The target was a transferase from Actinomycetes: MSTRLVIVGAGGFGREVHTWVDSSPAYREQEDIGSIVFLNDYEPEVPVRAPIIATFDGYEPGQGDLVLCAIGDPAARRVVVERLAARGARFATFVHDRTIIGANVTVGPGSILCPGSIFSSDIRLGSHVHVNLNCVVGHDVTIGDFATISPACNLLGAATVENSAFLGTAVTILPGKQVGAGAVVGAGSLVLKNVATGSTVFGNPARPIGERR

The starting binder was a nanobody, numbered here sequentially along its chain: EVQLVESGGGLVQPGGSLRLSCAASGFTISKYYMSWVRQAPGKGLEWIGRIRYNGLLEYNPSLESLVTISRDNSKNTLYLQMNSLRAEDTATYYCARNLPSGGDVERTRGRAVWGQGTTVTVSS

Co-folded model of the target and the binder:
């Protein structure tokens, strides 16, 4: 029995994941993908090109289902993933056929690696990680579970992005710098110093946003 | 003829290390997804991990700290390095070509090419 790929979230990223899977014939063949469906809680304004079969809470994982969670926000993704896992859901790991992978790169289940991205060497990616379009991931980089890396980010050598961190589009992290768990780095920022757990930073150089430091 | 031959099994003490080999013939391993799977006595098949054709590594999260998968394309050989072995790691270890989905071995086993296995016994 072939695999039914279940995409959670029928928004823009869900539609992108669908088309990246469609343009990955080697991935589809190796994973034995026979069909693609969506879960969504609402009727999307832009229609998807495969059936929406259930809401998130209404879905019962079938034998032969593999799930990809296309919810960009790390905290929201974690909540949905944990609920689905508690119901026995199994997760796919999607890597576009044309994503460039160097030596000794590992990835955990549920992660989504989009086209145009380059992973050099000795890289560890956790579970349910999103690495979006055109990212450069340098040697010895570690990306924790549920992190979201938006398009066009540069993670330079030995950078660390901890669990559930969010990097906006076009963020650059200098060599050896750390983005703490749950931190948010605003789009276009240059990370020159470690970013504290749970903080929100923005700018070139990135600095905390808010009333307190 | 497509063949996979595992070797390197045997008796090892708890806390020890062992490197298994899977020699492939009849095809080029760097063109395929190659997996390691084990079966403990009286248990079902347990997926260990795989290396994709492009070199990307995936591991069963429960085993990731204990195992390392590698390949030597010039020798057409897949390797499994195991460290800090425990009695519960006693099993027959298999390599497989084109095993879909890392976690659904029982549903998909018939689609893969399998070796005959090599037995590892962890005992004092």
């Amino acid at each position: 029995m072939s695999t039914r790929l279940v995409i959670v979230g029928a928004g823009g990223f869900g539609r992108e994941v669908h088309t990246w899977v469609d343009s990955s014939p080697a991935y589809r063949e190796q994973e034995d993908i026979g069909s693609i469906v969506f879960l969504n809680d609402y009727e999307p304004e832009v229609p998807v090109r495969a059936p929406i079969i259930a809401t998130f809470d209404g879905y019962e994982p079938g034998q032969g289902d593999l799930v990809l969670c296309a919810i960009g926000d790390p905290a929201a993704r974690r909540v949905v993933v944990e609920r689905l896992a508690a119901r026995g859901a199994r997760f796919a790991t999607f890597v576009h056929d044309r994503t460039i992978i160097g030596a000794n790169v590992t990835v955990g289940p549920g992660s989504i690696l989009c086209p145009g991205s380059i992973f050099s060497s000795d890289i560890r990616l956790g579970s349910h990680v999103h690495v979006n379009l055109n990212c450069v991931v340098g040697h010895d980089v570690t990306i924790g579970d549920f992190a979201t890396i938006s398009p066009a980010c540069n993670l330079l050598g030995a950078a660390t992005v901890e669990n559930s961190a969010f990097l906006g589009t076009a963020v650059t992290i200098l060599p050896g710098k750390q983005v703490g768990a749950g931190a948010v780095v605003g789009a276009g920022s240059l990370v020159l110093k470690n970013v504290a757990t749970g903080s929100t930073v923005f700018g070139n150089p990135a600095r905390p946003i808010g009333e307190r430091r | 003829e497509v063949q996979l031959v595992e070797s390197g099994g045997g008796l090892v003490q708890p806390g020890g290390s062992l490197r298994l080999s899977c020699a492939a013939s009849g095809f080029t391993i760097s063109k395929y997804y190659m997996s390691w799977v084990r079966q403990a006595p009286g248990k079902g098949l347990e997926w260990i991990g795989r290396i994709r054709y492009n070199g990307l590594l995936e591991y069963n999260p429960s085993l990731e700290s204990l195992v390392t998968i590698s390949r030597d394309n010039s020798k057409n050989t897949l390797y499994l390095q195991m460290n800090s072995l425990r009695a519960e790691d006693t099993a027959t270890y298999y390599c497989a070509r084109n095993l879909p989905s890392g976690g659904d071995v029982e549903r998909t086993r018939g689609r893969a090419v399998w070796g005959q296995g090599t037995t590892v016994t962890v005992s004092s």

All structures and outcomes below are computational predictions, and none has been checked by experiment.

## Mutant 1: N54Y, E58V, G103W

The nanobody's N54 rested against target I101, its E58 grazed target T93 and V107, and its G103 backbone hydrogen-bonded to target R90. With N54Y, E58V and G103W, it was predicted to bind far worse. No reliable binding arrangement emerged. The two added aromatic rings may have been hard to accommodate, but no single substitution could be blamed.

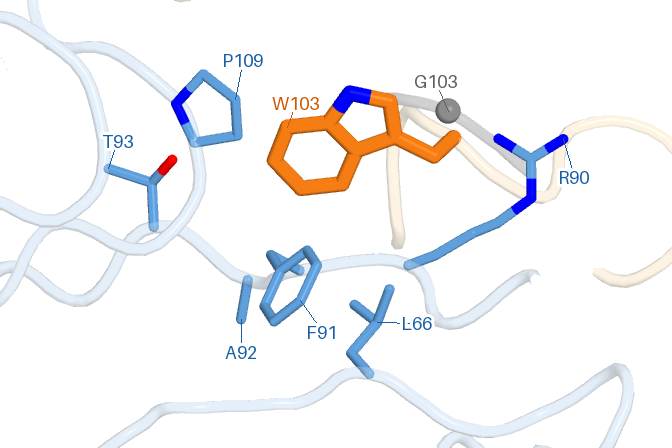
G103W, with the old residue in gray, the new side chain in orange, and target L66, R90, F91, A92, T93 and P109 in blue. Only one of the repeated predictions is pictured each time, with dashes for its possible hydrogen bonds; some don't hold up in repeat predictions, and the text doesn't count them.

## Mutant 2: G55E, L57N, S101H

Binder G55 lay at the edge of target I101 and V105. L57 formed backbone hydrogen bonds with target strand residues V105 and V107 while touching T106, and the S101 backbone bonded to target E31. The modelled interaction became much weaker.

N57 kept the backbone pairing but lost target T106, E55 skimmed target residues 102–105, and H101 traded target E31 for T3 and L66. Binder L56 also shifted from target V95 to T106, suggesting a disturbed fit of CDR2.

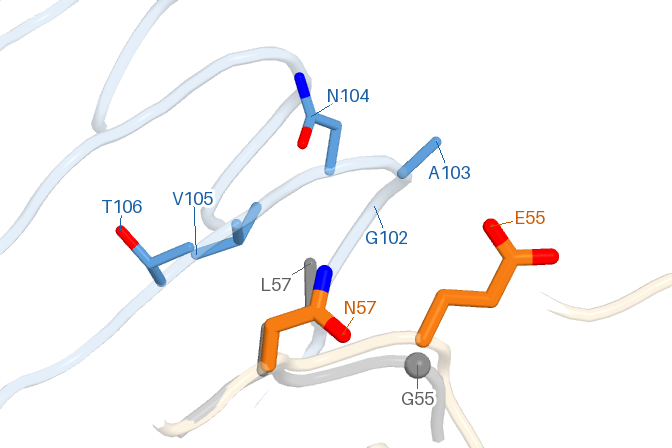
L57N and G55E beside target G102 through T106.

## Mutant 3: Y53K, Y59N, S101Q

These substitutions replaced binder Y53, which touched target A26, Y59, which touched target T106, and S101, bonded to target E31. Predicted binding was essentially unchanged, and the starting sequence remained the working design. Both tyrosine contacts faded, while Q101 kept its backbone bond, added another to the target F91 backbone and met A92. Gains and losses may have cancelled.

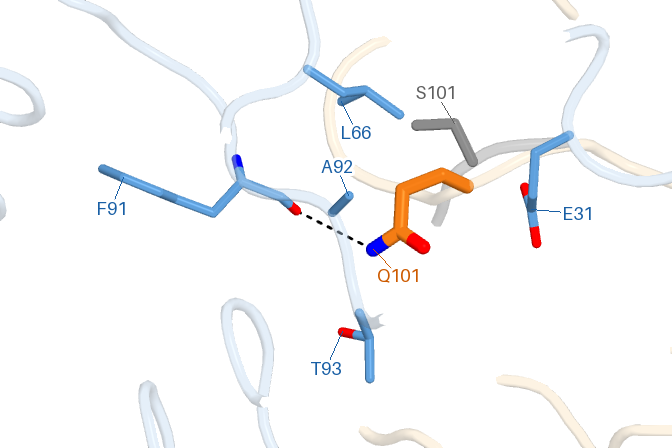
S101Q among target E31, L66, F91, A92 and T93.

## Mutant 4: L57W

L57W alone enlarged the binder residue that paired with target V105 and V107 and leaned on T106. It was predicted to destabilize the complex severely. The nanobody could no longer be placed with confidence, perhaps because an indole ring is too bulky where the two backbones run so close.

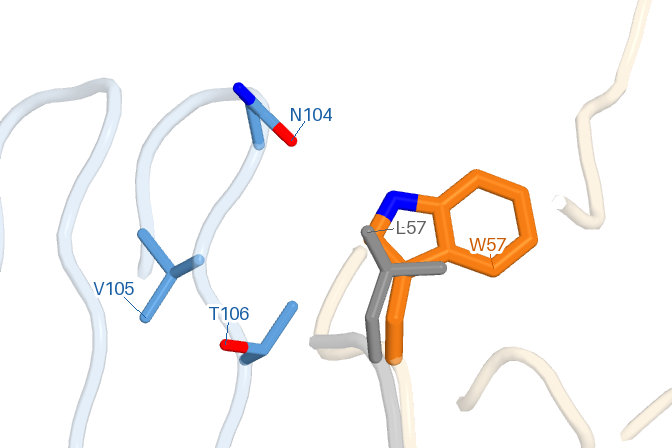
L57W beside target N104, V105 and T106.

## Mutant 5: R52K, L56M, P100H

Binder R52 bonded to the target T93 backbone and touched V95. L56 nestled among target V95, I101, V105 and V107, and P100 lay against target E31. Substituting all three was predicted to diminish binding sharply, and left no trustworthy model of the contacts. Lysine's shorter reach or the loss of leucine's branched shape could have mattered, as could the new histidine.

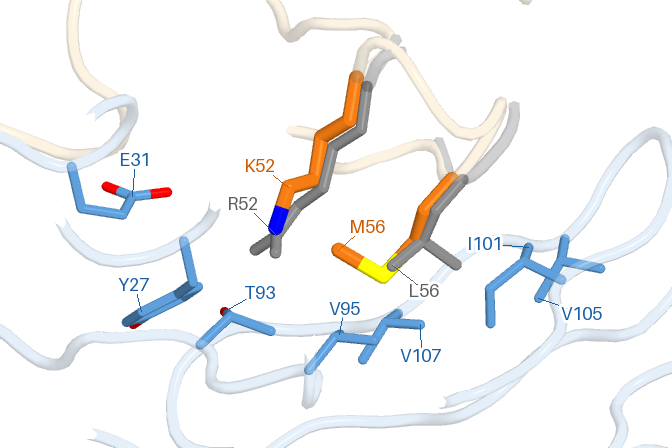
L56M and R52K with target Y27, E31, T93, V95, I101, V105 and V107.

## Mutant 6: Y33N, R50K, R111K

Binder Y33 touched Q30 on a target helix, while R50 and R111 formed salt bridges with target E31 and D32, respectively. The mutant was predicted to bind better and became the working design.

Both lysines preserved the bridges, and N33 hydrogen-bonded to target E31 and, through its backbone, to Q30. Elsewhere, binder K31 gained a backbone bond to target Q30, R52 a salt bridge to target E31, and L56 a contact with target L113. A richer polar network around the helix probably helped, although the substitutions were not tested separately.

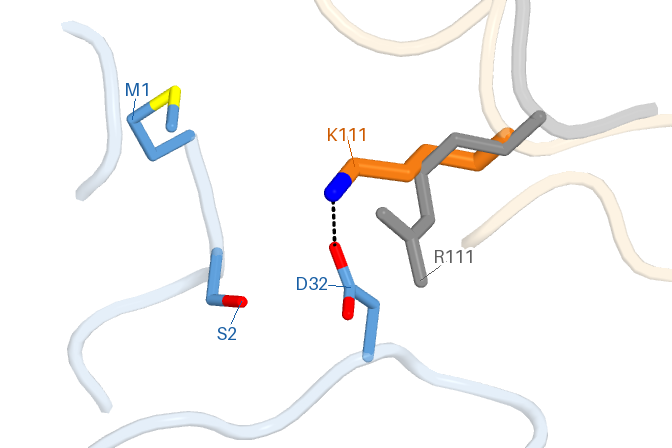
R111K near target M1, S2 and D32.

## Mutant 7: N33H

N33H replaced the newly installed asparagine, which bonded to target Q30 and E31. The modelled interaction was about as strong as before, and N33 stayed. Histidine made the same hydrogen bonds and lay more closely against E31. That may have offset binder R52's loss of target E31 and V95, and L56's loss of target L113.

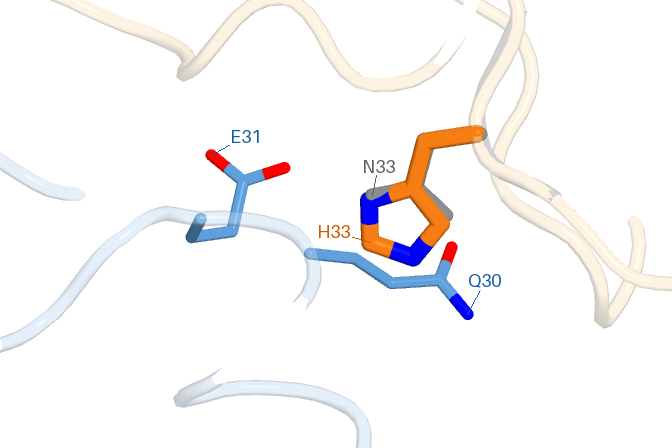
N33H facing target Q30 and E31.

## Mutant 8: Y32Q, E58M, P100L

In the working design, Y32 only brushed target Q30, E58 lay against target T93 and V107, and P100 touched target E31. This mutant was predicted to bind worse.

Q32 gained a hydrogen bond to target Q30, M58 kept its neighbours, and L100 extended to target D32. However, binder R52, N54 and P61 lost their respective contacts with target V95, I101 and P109. Gains near the helix may have come at the expense of the fit elsewhere.

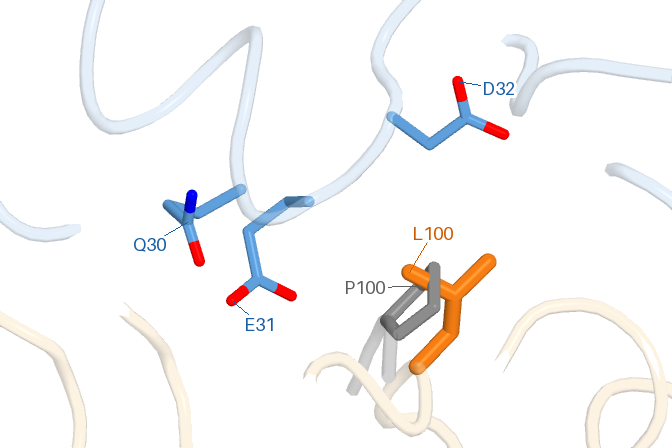
P100L next to target Q30, E31 and D32.

## Mutant 9: N33Y, K50R, P100G

Two substitutions restored starting residues in place of N33, bonded to target Q30 and E31, and K50, bridged to E31. The third removed the proline resting on that same glutamate. Predicted binding held steady, so the working design was retained. Y33 and R50 maintained the polar interactions, suggesting that both positions accept alternatives, while G100 had no lasting contact with the target.

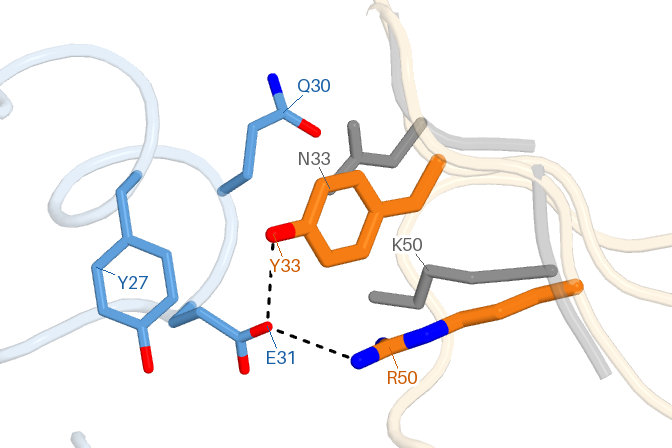
N33Y and K50R with target Y27, Q30 and E31.

## Mutant 10: L57D, P100Y, G103D

Binder L57 paired with the target strand, P100 touched target E31, and G103 lay loosely by target L66 and R90. Together the substitutions were predicted to destabilize the complex greatly.

D57 retained the strand contacts, while Y100 and D103 made only marginal ones. Binder D104 gained a salt bridge to target R90, but R52 lost its bond to target T93. The cost of partly burying a carboxylate at position 57 is one possible cause, though the contacts did not settle the matter.

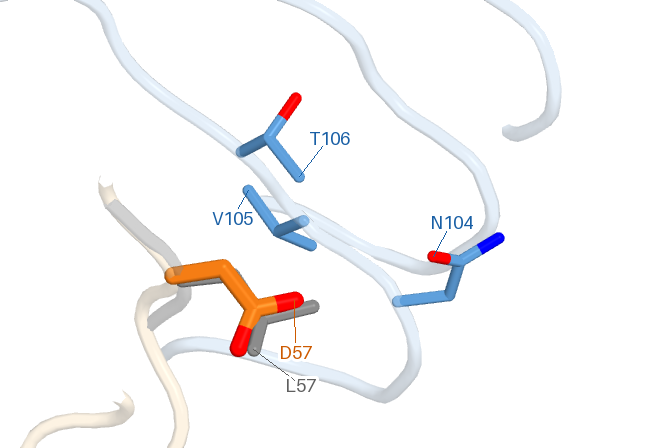
L57D alongside target N104, V105 and T106.

## Mutant 11: P100G

This time the CDR3 proline lying against target E31 was the only residue replaced. P100G was predicted to boost binding and was carried into the working design.

Glycine made no persistent contact itself, but binder N98 now hydrogen-bonded to target Q30, and binder Y53 also reached Q30. R52 exchanged its bond to target T93 for simple contact, and R52 and N54 drew back from target V95 and I101. A more flexible loop may have let its neighbours settle around the helix. Since mutant 9 also carried G100 without a gain, N33 and K50 appeared preferable as a pair.

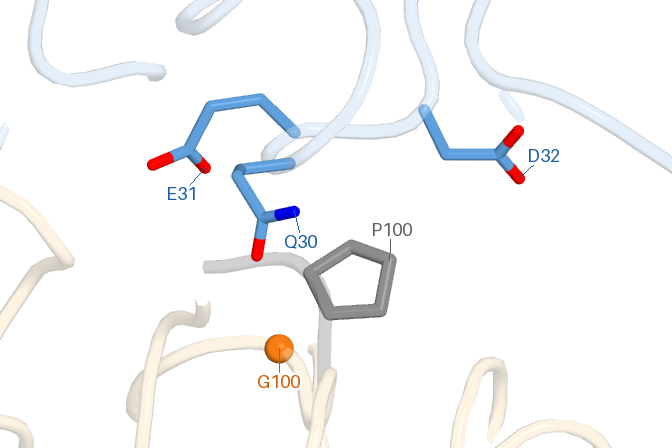
P100G near target Q30, E31 and D32.

## Mutant 12: N54D

Binder N54 now made only glancing contact with target V95 and I101. With N54D, the modelled interaction became far weaker. Aspartate sat just as loosely, but R52 lost its salt bridge to target E31 and returned to bonding with T93, while L56 lost target V95. A negative charge beside this hydrophobic patch was probably costly, and may have diverted the nearby arginine.

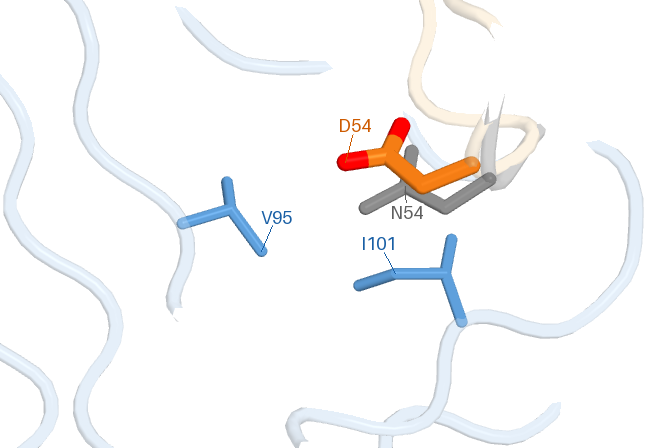
N54D beside target V95 and I101.

## Mutant 13: Y53K, G55M, L56Y

Binder Y53 touched target A26 and Q30 and bonded to D97. G55 bordered the hydrophobic patch, where L56 contacted target V95, I101, V105, V107 and L113. The mutant was predicted to bind much worse, and no dependable complex was obtained. Because Y53K had been tolerated in mutant 3, crowding at positions 55 and 56 seemed the likelier cause, although the background differed.

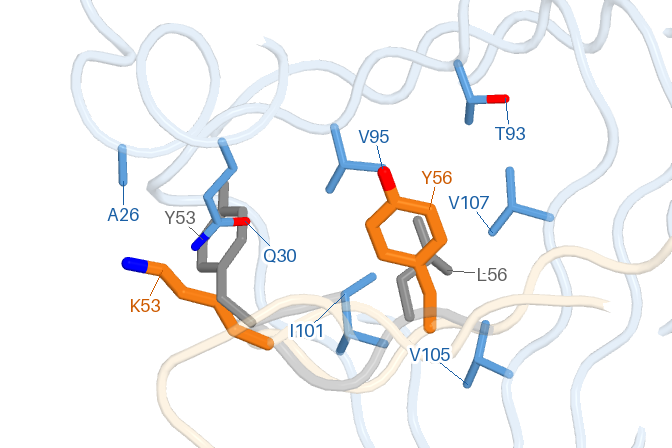
L56Y and Y53K with target A26, Q30, T93, V95, I101, V105 and V107.

## Mutant 14: L57Q

Besides pairing with target V105 and V107, binder L57 now touched target N104 and T106. L57Q left predicted binding about the same and was not adopted. Glutamine preserved the backbone bonds and the T106 contact. This position apparently did not require a hydrophobic side chain, even though it had not accepted tryptophan.

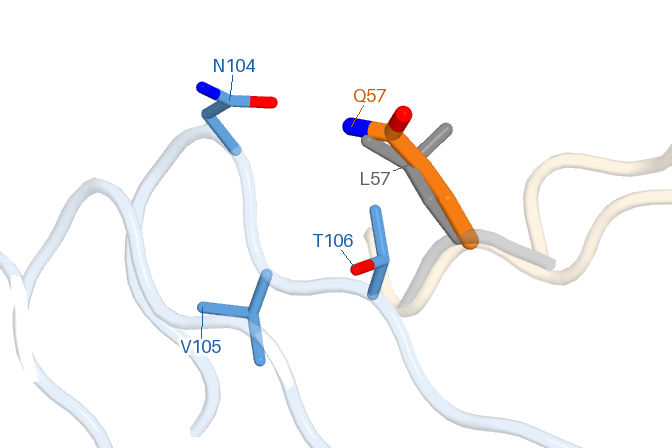
L57Q against target N104, V105 and T106.

## Mutant 15: G103Q

Binder G103 scarcely reached target R90. G103Q was predicted neither to stabilize nor to destabilize the complex, and glycine was kept. Glutamine made equally little contact, which suggested room for a side chain but no useful partner for this one.

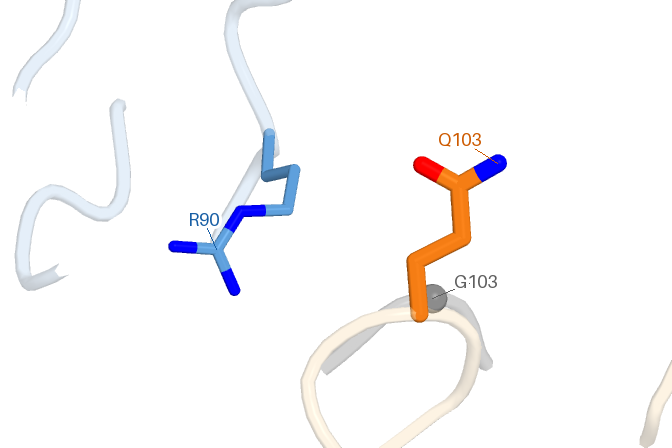
G103Q near target R90.

## Mutant 16: K31E

K31E reversed the charge of a CDR1 residue whose backbone bonded to target Q30. The strength of the modelled interaction hardly moved, and K31 remained. Glutamate made the same bond, presumably because a main-chain interaction depends little on side-chain charge.

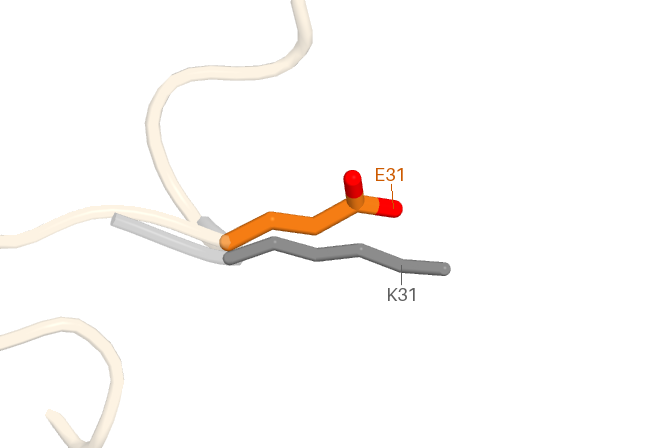
K31E, with no target residue close enough to be drawn.

## Mutant 17: Y32Q

Binder Y32 had come to rest against target Q30. The Y32Q mutant was predicted to bind about equally well and was not carried forward. Glutamine replaced the ring contact with a hydrogen bond to Q30, and binder Y53 gained a bond to the target Y27 backbone. This seemingly even exchange hinted that mutant 8 had suffered from its other substitutions.

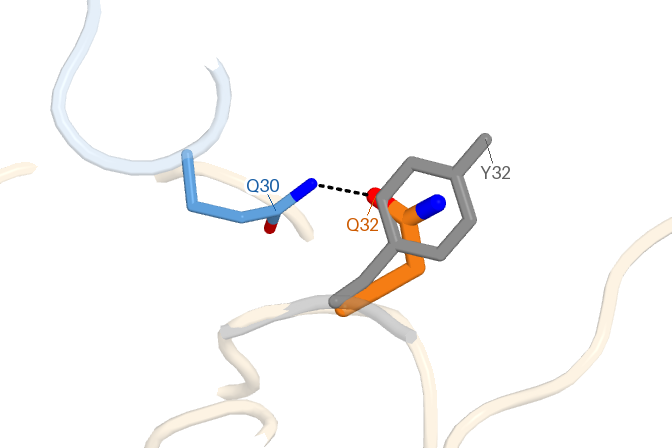
Y32Q beside target Q30.

## Mutant 18: N33H, N54Q, L56W

Binder N33 bonded to target Q30 and E31, N54 skirted target V95 and I101, and L56 occupied the hydrophobic patch. The three substitutions were predicted to diminish binding greatly.

Q54 gained bonds to the backbone of target V95 and H96, but H33 lost its bond to target Q30. W56 reached target T93 while giving up V105 and L113. Binder K50 and R107 also lost their links to target E31 and T3. As N33H alone had been neutral, the bulky tryptophan, possibly with Q54, may have displaced the nanobody.

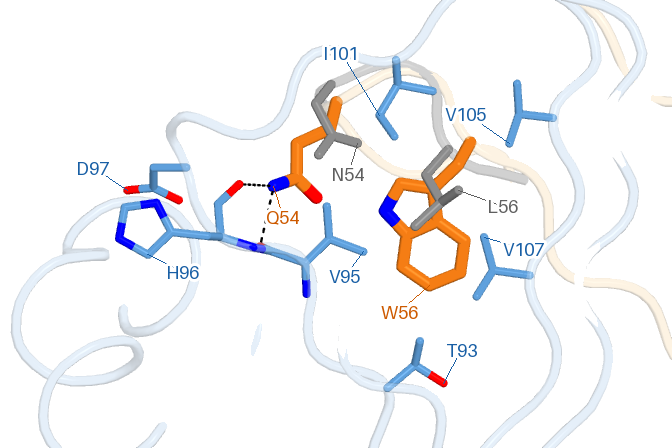
L56W and N54Q among target T93, V95, H96, D97, I101, V105 and V107.

## What the target asks of a binder

The best design was mutant 11, which carried Y33N, R50K, P100G and R111K. It was predicted to bind better than the starting nanobody, with a confidently modelled interface.

Its sequence was: EVQLVESGGGLVQPGGSLRLSCAASGFTISKYNMSWVRQAPGKGLEWIGKIRYNGLLEYNPSLESLVTISRDNSKNTLYLQMNSLRAEDTATYYCARNLGSGGDVERTRGKAVWGQGTTVTVSS

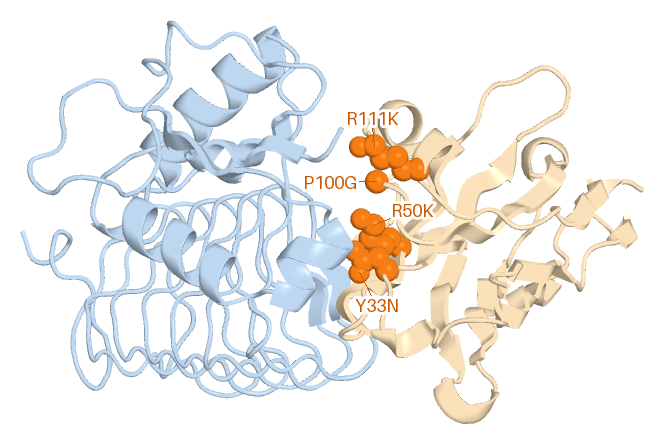
The whole final complex, with the target in pale blue, the binder in pale orange and the side chains that differ from the start as orange spheres.

The predictions favored a binder that engages two regions. At the target's Q30, E31 and D32, they favored hydrogen bonds and positive charge. Binder N33, N98 and the backbone of residue 31 supplied the hydrogen bonds, K50 and R52 bridged to target E31, and K111 bridged to target D32. Glycine was preferred to proline at binder position 100, and R107 extended the interface to the target's N-terminus.

At the hydrophobic patch around target V95, I101, V105 and V107, they favored leucine at binder position 56, followed by leucine or glutamine at 57 with its backbone paired to the target strand. Binder positions 31, 32 and 103 each tolerated a polar substitution. The clearest things to avoid were aspartate at 54 and tryptophan at 57. Replacing G55 or L56 also consistently accompanied much weaker predicted binding, though those changes were tried only alongside others.